The target is an SCP2 domain-containing protein from Actinomycetes, possibly just one domain of it.

Target sequence: MSAVALMSPEWARAYRDLWNDSAEIRQGAKELSMLIEWRVQDANDQVSQLAITEGEAVYGGVQIEGRKPDFVLTATASVWHRVADGELGVANAIATRKIKFVGPVKVAMANMAVLGAGLRLLGQVDGLVWGD

Starting minibinder sequence: SKVEKEYEKEKAKVIEKVFYKVLKKFVKENEEELDKLDALRPKAEVDDEKYDPQYQAYVKAWNKFKKKLDKPLDKALKKLRKKWKKKLLKSNN

Predicted structure:
């Protein structure tokens, strides 16, 4: 019954479970094994990670010590909110640099549909506070 | 309004198509450099603090190289905005 801040450890654990509840996302990400980092721009305490192994989310939480992410996505809370609501598409957000992206481009291009589907789950976490 | 929302959706779809086209061309034209850049990226099985300087070097190199994508993308988006401005002016007349 408590508020859950966007990209907090609590958010990240719930997001992991939402990812795993989607057979379609897991199947689409079946060949994906990576560590993804999410960041709220200008909010240094709002950073979390999702680890995927062969499509399954095996970790959701704070930055894993000693590991560096394969992808880092950074945006304002307002942009994350619009992406989650479907008002702003992921490819559009990246193209207009509303989402700042660091990582292997060939992998991102090959998996843009799965990334988009995954990002539409952002707002399905119970008790989420967007902070925008 | 409903008409404005539908128009914004159409523009968003066009932006995505242009982005994908520019991205495919960027990858095709820069594949060797992209592979070299990815080879600099520390891999996931790192348990040593020496890894952090290598990651920072990767991020720096990525940000410099990404400008090769950003430049043609900005040009393509500018053309789209110009086209949409002309279409809007015609609708209003």
């Amino acid at each position: 019954m408590s508020a859950v801040a966007l990209m907090s450890p609590e958010w990240a654990r719930a997001y992991r479970d939402l990812w795993n509840d989607s057979a379609e996302i897991r199947q689409g990400a079946k060949e994906l094994s990576m560590l993804i980092e999410w960041r709220v721009q200008d909010a240094n305490d709002q950073v979390s990670q999702l680890a995927i192994t062969e499509g399954e989310a095996v970790y959701g939480g704070v930055q894993i010590e000693g590991r560096k992410p394969d992808f880092v996505l950074t945006a304002t809370a307002s942009v994350w909110h619009r992406v989650a609501d479907g008002e702003l598409g992921v490819a559009n957000a990246i193209a207009t640099r509303k989402i700042k992206f660091v990582g292997p481009v060939k992998v991102a291009m090959a998996n843009m549909a799965v990334l988009g589907a995954g990002l539409r789950l952002l707002g399905q976490v119970d008790g989420l506070v967007w902070g925008d | 309004s409903k008409v404005e929302k539908e128009y914004e959706k159409e523009k968003a779809k066009v932006i995505e198509k242009v982005f994908y086209k520019v991205l495919k061309k960027f990858v095709k034209e820069n594949e060797e450099e992209l592979d070299k850049l990815d080879a600099l990226r520390p891999k996931a099985e790192v348990d040593d603090e020496k890894y952090d300087p290598q990651y920072q070097a990767y991020v720096k190199a990525w940000n410099k190289f990404k400008k090769k994508l950003d430049k043609p993308l900005d040009k393509a988006l500018k053309k789209l905005r110009k086209k949409w401005k002309k279409k809007l002016l015609k609708s209003n007349n």

Every structure and every effect on binding described here comes from a computer prediction, and none has been measured.

Design 1 makes A44W/Y55F in the starting binder. Ala44, in the loop between the binder's two helices, has no steady contact with the target, while Tyr55, in the second helix, rests against the target's Lys68. This variant's predicted binding is stronger than that of the start, and it becomes the current lead. The binder shifts, Trp44 lies against the target's Arg67, and Phe55 only grazes Lys68. The binder's Pro42 now touches Lys68, and its Lys43 forms a backbone hydrogen bond with that residue. A better-seated loop probably explains the gain, though neither edit can be credited alone.

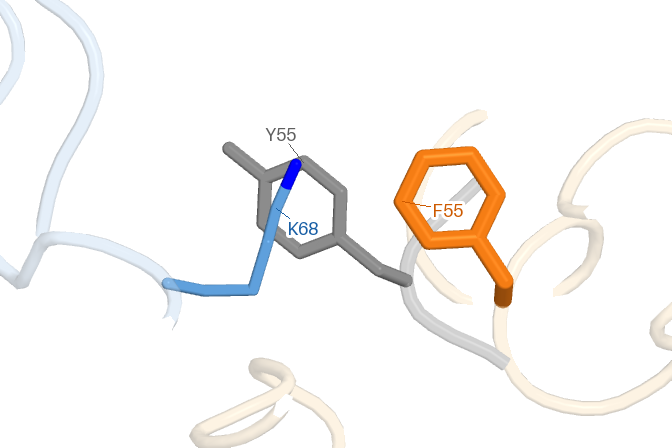
Y55F overlaid near the target's Lys68, with the old side chain gray, the new one orange and target residues blue. Here and below, any dashes link polar atoms that lie close in one sampled model; a bond that most other predictions lack is treated as absent in the text.

Design 2 carries L23V/L73F. Leu23, in the binder's first helix, sits against the target's Val105 and Met109, and Leu73, in the second, starts out against its Ala95. With this pair, predicted binding suffers badly. No reliable placement of the binder emerges, so there are no new contacts to read. Shrinking one hydrophobic side chain while enlarging another may spoil the fit of the helices.

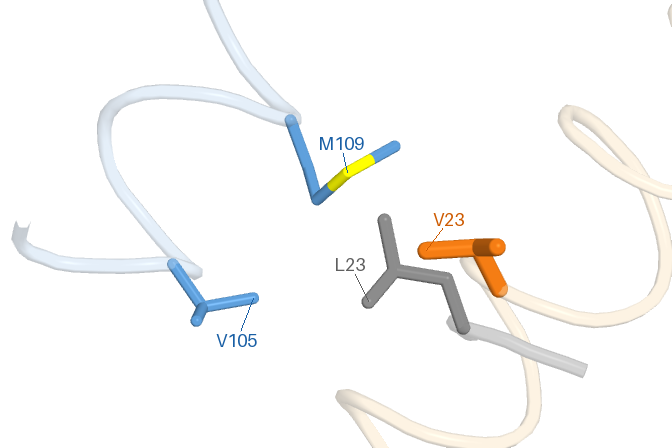
L23V with the target's Val105 and Met109.

Design 3 tries A12K/W44Y. Ala12, in the binder's first helix, just brushes the target's Asn92, and Trp44 lies against its Arg67. If these edits are made, the binder is expected to bind far worse. Again the complex has no dependable arrangement. A long, charged lysine may crowd the edge of the interface, or tyrosine may cover Arg67 less well than tryptophan does.

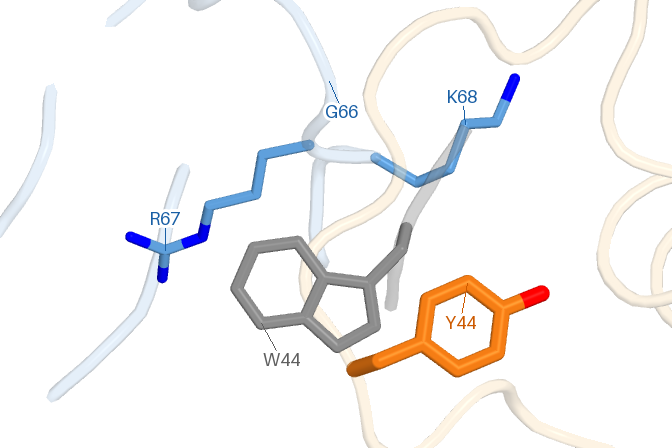
An overlay of W44Y beside the target's Gly66, Arg67 and Lys68.

Design 4 is the single edit E16D. Glu16, in the binder's first helix, touches the target's Ala91 and Asn92. The variant's affinity is estimated to be far lower than the current lead's. Asp16 keeps no steady contact, and the binder sits differently on the target. Aspartate has the same charge but is one carbon shorter and less suited to a helix, so reach or helix stability may be the problem.

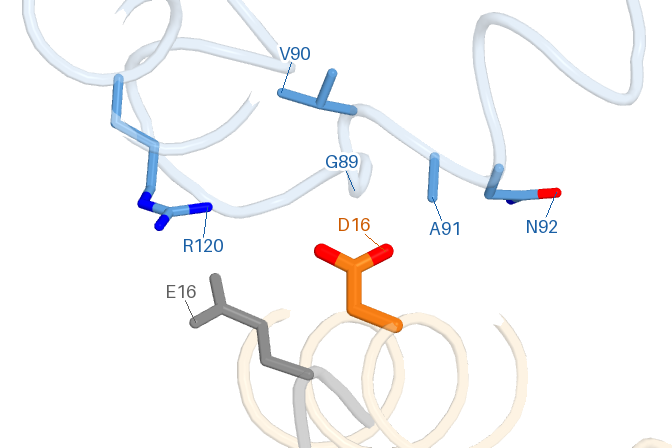
An overlay of E16D near the target's Ala91 and Asn92.

Design 5 combines E45A/F55Y. The binder's loop residue Glu45 touches the target's Gly66 and Lys68 and hydrogen-bonds to the Gly66 backbone through both its own backbone and its side chain. Phe55 only grazes Lys68. Modelled binding is weaker than that of the current lead. Ala45 keeps the bond between backbones but loses the side-chain bond and the Lys68 contact, while Tyr55 settles against Lys68. Trimming position 45 is a plausible cause, although several helix contacts also change.

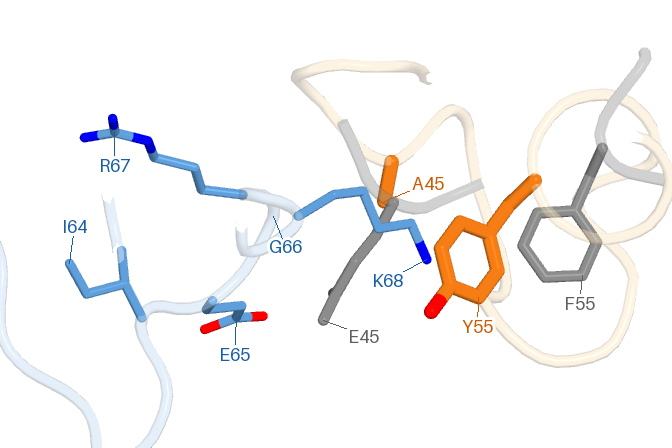
E45A/F55Y with the target's Ile64 through Lys68.

Design 6 introduces Y58E in the binder's second helix, where Tyr58 makes only glancing contact with the target's Val102. Predicted binding improves, and this becomes the current lead. Glu58 lies against the target's Gly103, while the binder's Phe19 picks up the target's Met112 and Phe26 picks up its Val105. Removing a bulky, little-used ring may let the helices settle onto this hydrophobic patch. The gain comes even though the binder's Glu16 loses its packing on Ala91 and Asn92, and Glu45 its side-chain hydrogen bond, so neither appears essential.

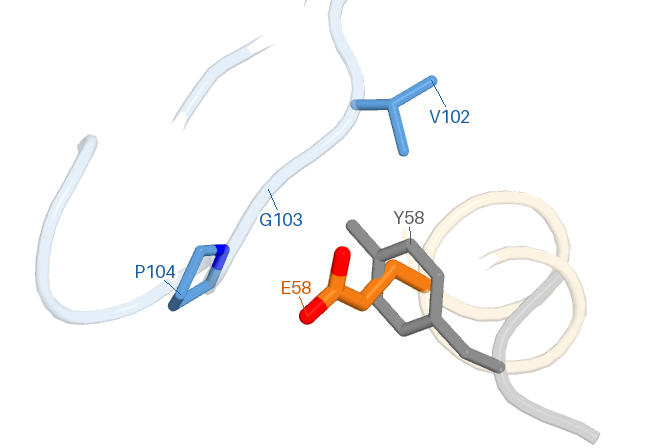
An overlay of Y58E beside the target's Val102, Gly103 and Pro104.

Design 7 makes Y20F/R41H. Tyr20, in the binder's first helix, contacts the target's Ala91 and Met112. Arg41, in the loop, forms a salt bridge with the target's Asp70, hydrogen-bonds to the backbone of Pro69 and Asp70, and touches Pro104 and the like-charged Lys68. With these edits, the binder is predicted to bind much worse. It takes up a different position, with Phe20 on the target's Met112 and Ala113, and His41 on its Gly103 and Pro104. Histidine is shorter than arginine and mostly uncharged, so the lost polar network is the likelier cause, though Y20F may contribute.

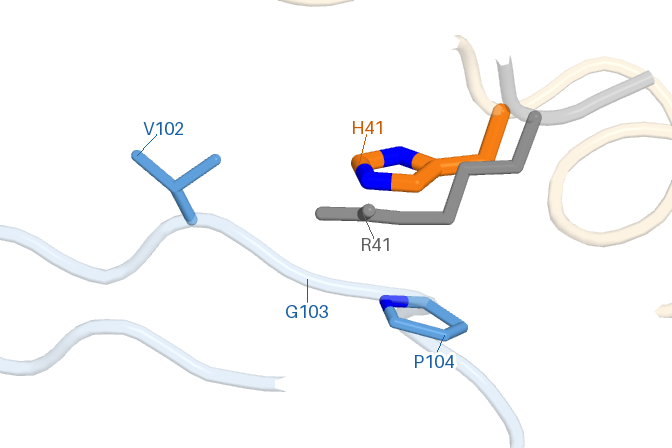
An overlay of R41H near the target's Val102, Gly103 and Pro104.

Design 8 takes L23V on its own. In the current lead, Leu23 rests on the target's Met109. The estimated affinity is lower than the current lead's. Val23 still reaches Met109, but the binder's Glu31 stops packing against the target's Lys106, and its Glu49 loses a salt bridge to the target's Arg39. Valine, smaller and less comfortable in a helix, may subtly alter how the binder sits. The setback is milder than in design 2, hinting that L73F also hurt there, although the backgrounds differ.

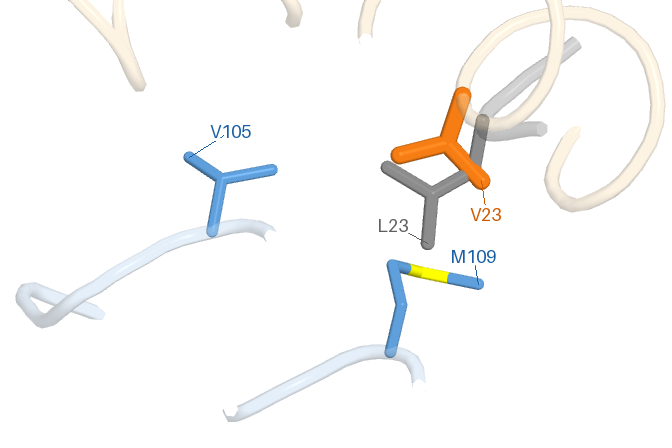
L23V beside the target's Val105 and Met109.

Design 9 makes E45Q in the binder's loop, where Glu45 now simply lies against the target's Gly66. Computed binding is stronger than the current lead's, so this design takes over. Gln45 keeps that contact and restores the hydrogen bond between its backbone and that of Gly66. Ala45 had this bond too, so the bond is unlikely to be the whole explanation. Glutamine may suit the site by keeping glutamate's length without its negative charge, close to the target's Glu65.

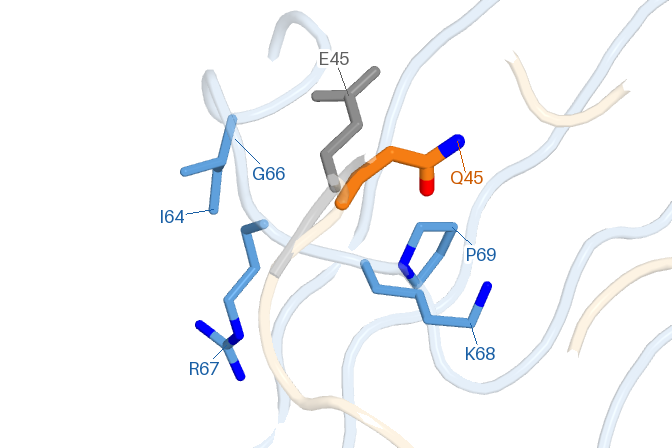
E45Q with the target's Ile64 and Gly66 through Pro69.

Design 10 tests F55Y alone. The binder's Phe55 by now rests on the target's Val102. Predicted binding is essentially unaffected, and the current lead stays. Tyr55 makes the same contact, suggesting that the ring does the work and the hydroxyl matters little. This points toward position 44 for the gain in design 1 and position 45 for the loss in design 5, with the caution that the surroundings have since changed.

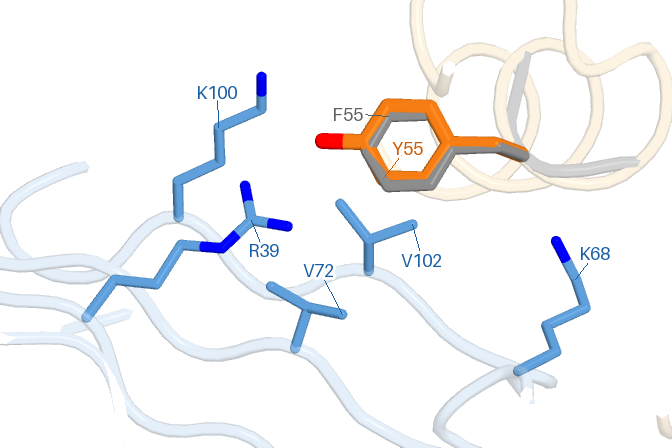
F55Y among the target's Arg39, Lys68, Val72, Lys100 and Val102.

Design 11 carries E31D. Glu31, in the binder's first helix, lies along the target's Lys106 and forms a salt bridge with it. With this edit, the binder is expected to bind about equally well, and the current lead is kept. Asp31 loses the packing but holds the salt bridge. Unlike at position 16, shortening is tolerated, probably because a flexible lysine can reach either acid.

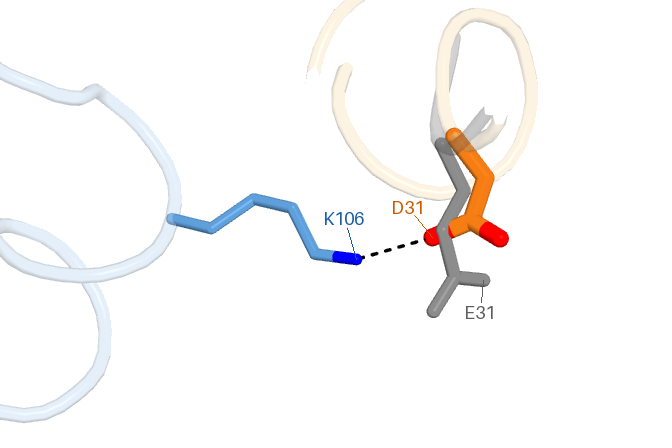
E31D with the target's Lys106.

Design 12 pairs P42Q/W62H. The binder's loop residue Pro42 touches the target's Lys68. Trp62, in the second helix, nestles among the target's Ile94, Phe101, Val105 and Ala108 and hydrogen-bonds to its Gly103 backbone. Affinity is estimated to fall far below the current lead's. His62 keeps the hydrogen bond, Phe101 and Val105, but no longer reaches Ile94 or Ala108. Gln42 has no steady contact, and the binder's Lys43 and Gln45 both lose their backbone bonds to the target. An underfilled hydrophobic site and a loop loosened without its proline could each be responsible.

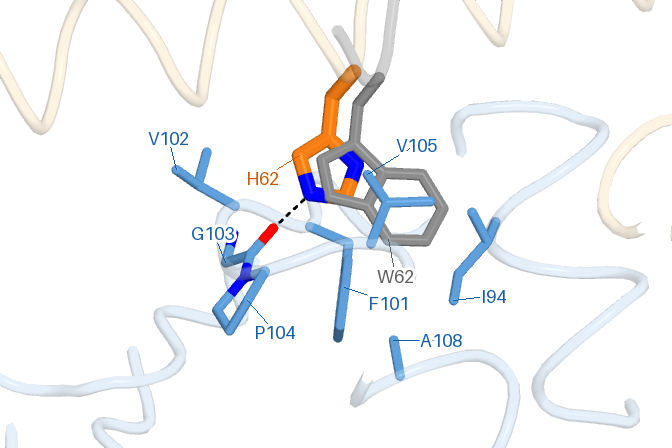
W62H with the target's Ile94, Phe101 through Val105, and Ala108.

Design 13 places K66Y in the binder's second helix, where Lys66 lies against the target's Arg97. Modelled binding is on par with that of the current lead, which remains in place. Tyr66 keeps the Arg97 contact, adds the target's Ala95 and hydrogen-bonds to its Ile94 backbone. The contacts do not explain why these additions bring no clear gain.

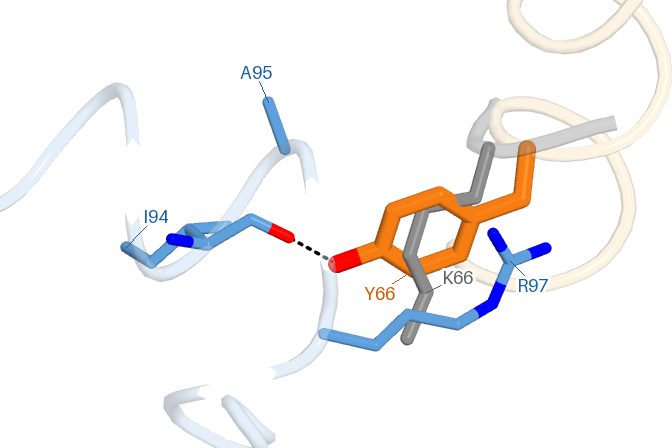
K66Y beside the target's Ile94, Ala95 and Arg97.

Design 14 makes K43F in the binder's loop, where Lys43 holds the target's Lys68 through a hydrogen bond between backbones. Predicted binding hardly changes, and the edit is not carried forward. Phe43 preserves the bond and adds contact with the target's Arg67. The backbone seems to be what counts here, perhaps because the binder's Trp44 already covers that arginine.

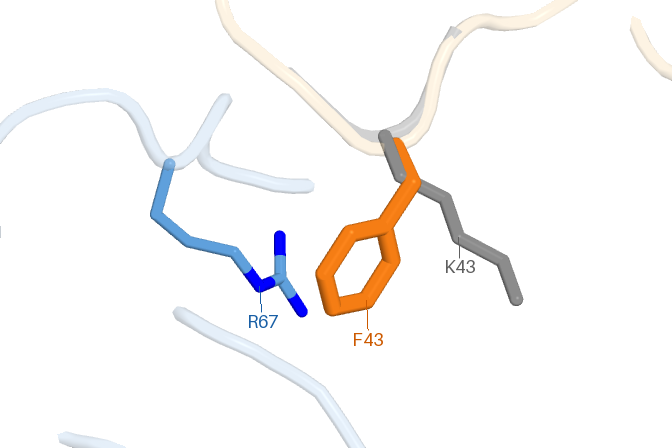
K43F with the target's Arg67.

Design 15 tries E16N/F19R, both in the binder's first helix. Glu16 now only skims the target's Ala91, whereas Phe19 spreads across its Ala91, Ile94, Ala95 and Met112. If both edits are made, the binder is expected to bind far worse. No trustworthy complex results. Forcing a charged arginine onto a hydrophobic patch is an obvious suspect, but asparagine is as short as the aspartate of design 4, so either edit could be enough.

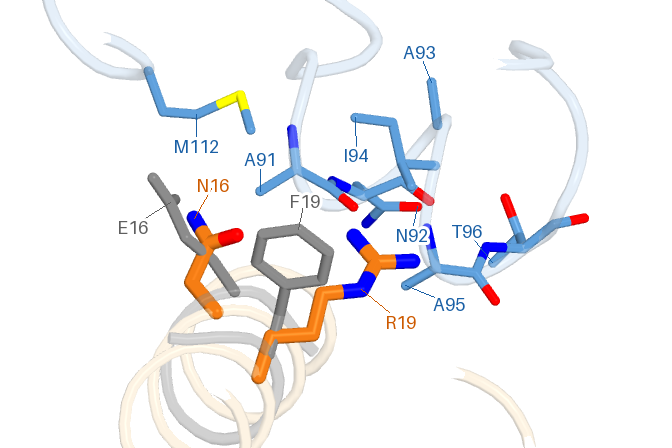
An overlay of E16N/F19R near the target's Ala91 through Thr96 and Met112.

Design 16 makes Y20H. The binder's Tyr20 touches the target's Ala91 and Met112. The variant's affinity is estimated to be close to that of the current lead, which stands. His20 gives up Ala91 but keeps Met112, so a smaller, polar ring appears sufficient. That tolerance adds to the suspicion that R41H drove the loss in design 7.

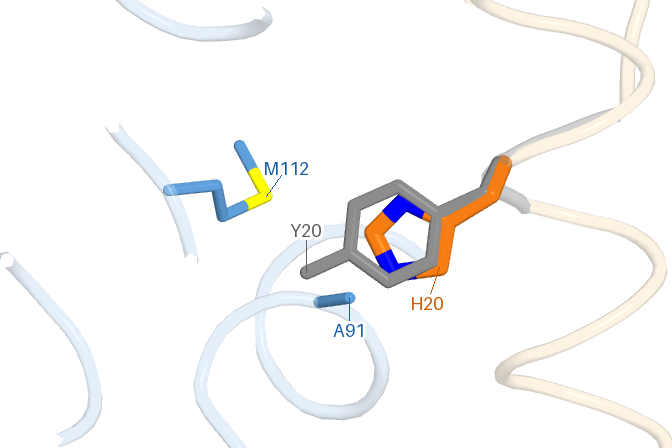
Y20H beside the target's Ala91 and Met112.

The best overall is design 9, carrying A44W/E45Q/Y55F/Y58E. It is predicted to bind far better than the start, with a confidently modelled interface.

Its sequence: SKVEKEYEKEKAKVIEKVFYKVLKKFVKENEEELDKLDALRPKWQVDDEKYDPQFQAEVKAWNKFKKKLDKPLDKALKKLRKKWKKKLLKSNN

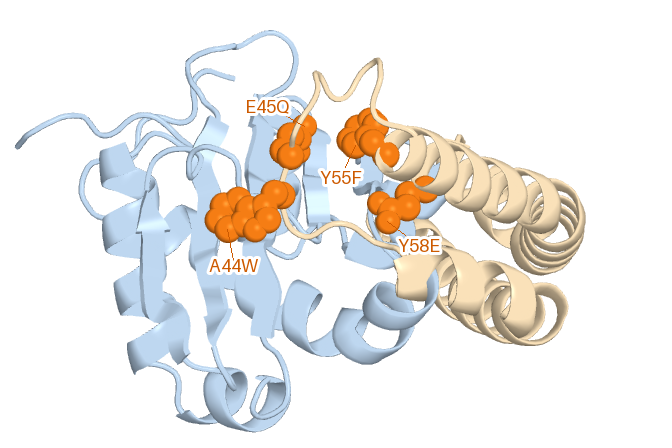
The whole final complex, with the target pale blue, the binder pale orange and side chains that differ from the start as orange spheres.

The predictions favor a binder that covers the target's hydrophobic patch while gripping its loop from Gly66 to Asp70. On the patch, formed by Ala91, Ile94, Ala95, Phe101, Val105, Ala108, Met109 and Met112, they favor large hydrophobic side chains: the binder's Phe19, Leu23 and Trp62, supported by Phe26. In the binder's loop, they favor Arg41 paired with the target's Asp70, proline at 42, tryptophan at 44 against Arg67, and glutamine at 45, with backbone hydrogen bonds from positions 43 and 45. Acidic binder residues meet the target's surrounding positive charges: Glu31 and Asp35 at Lys106, Glu49 at Arg39, Asp52 at Lys68, and Asp70 at Arg97.

Glutamate is preferred over tyrosine at binder position 58. Position 55 accepts phenylalanine or tyrosine and 31 either acid, while 20, 43 and 66 tolerate the alternatives tried without a clear gain. The predictions argue most directly against shortening Glu16 or Leu23. They also caution against putting a charge at 19 or shrinking Arg41, Trp44 or Trp62, though that evidence comes only from paired edits.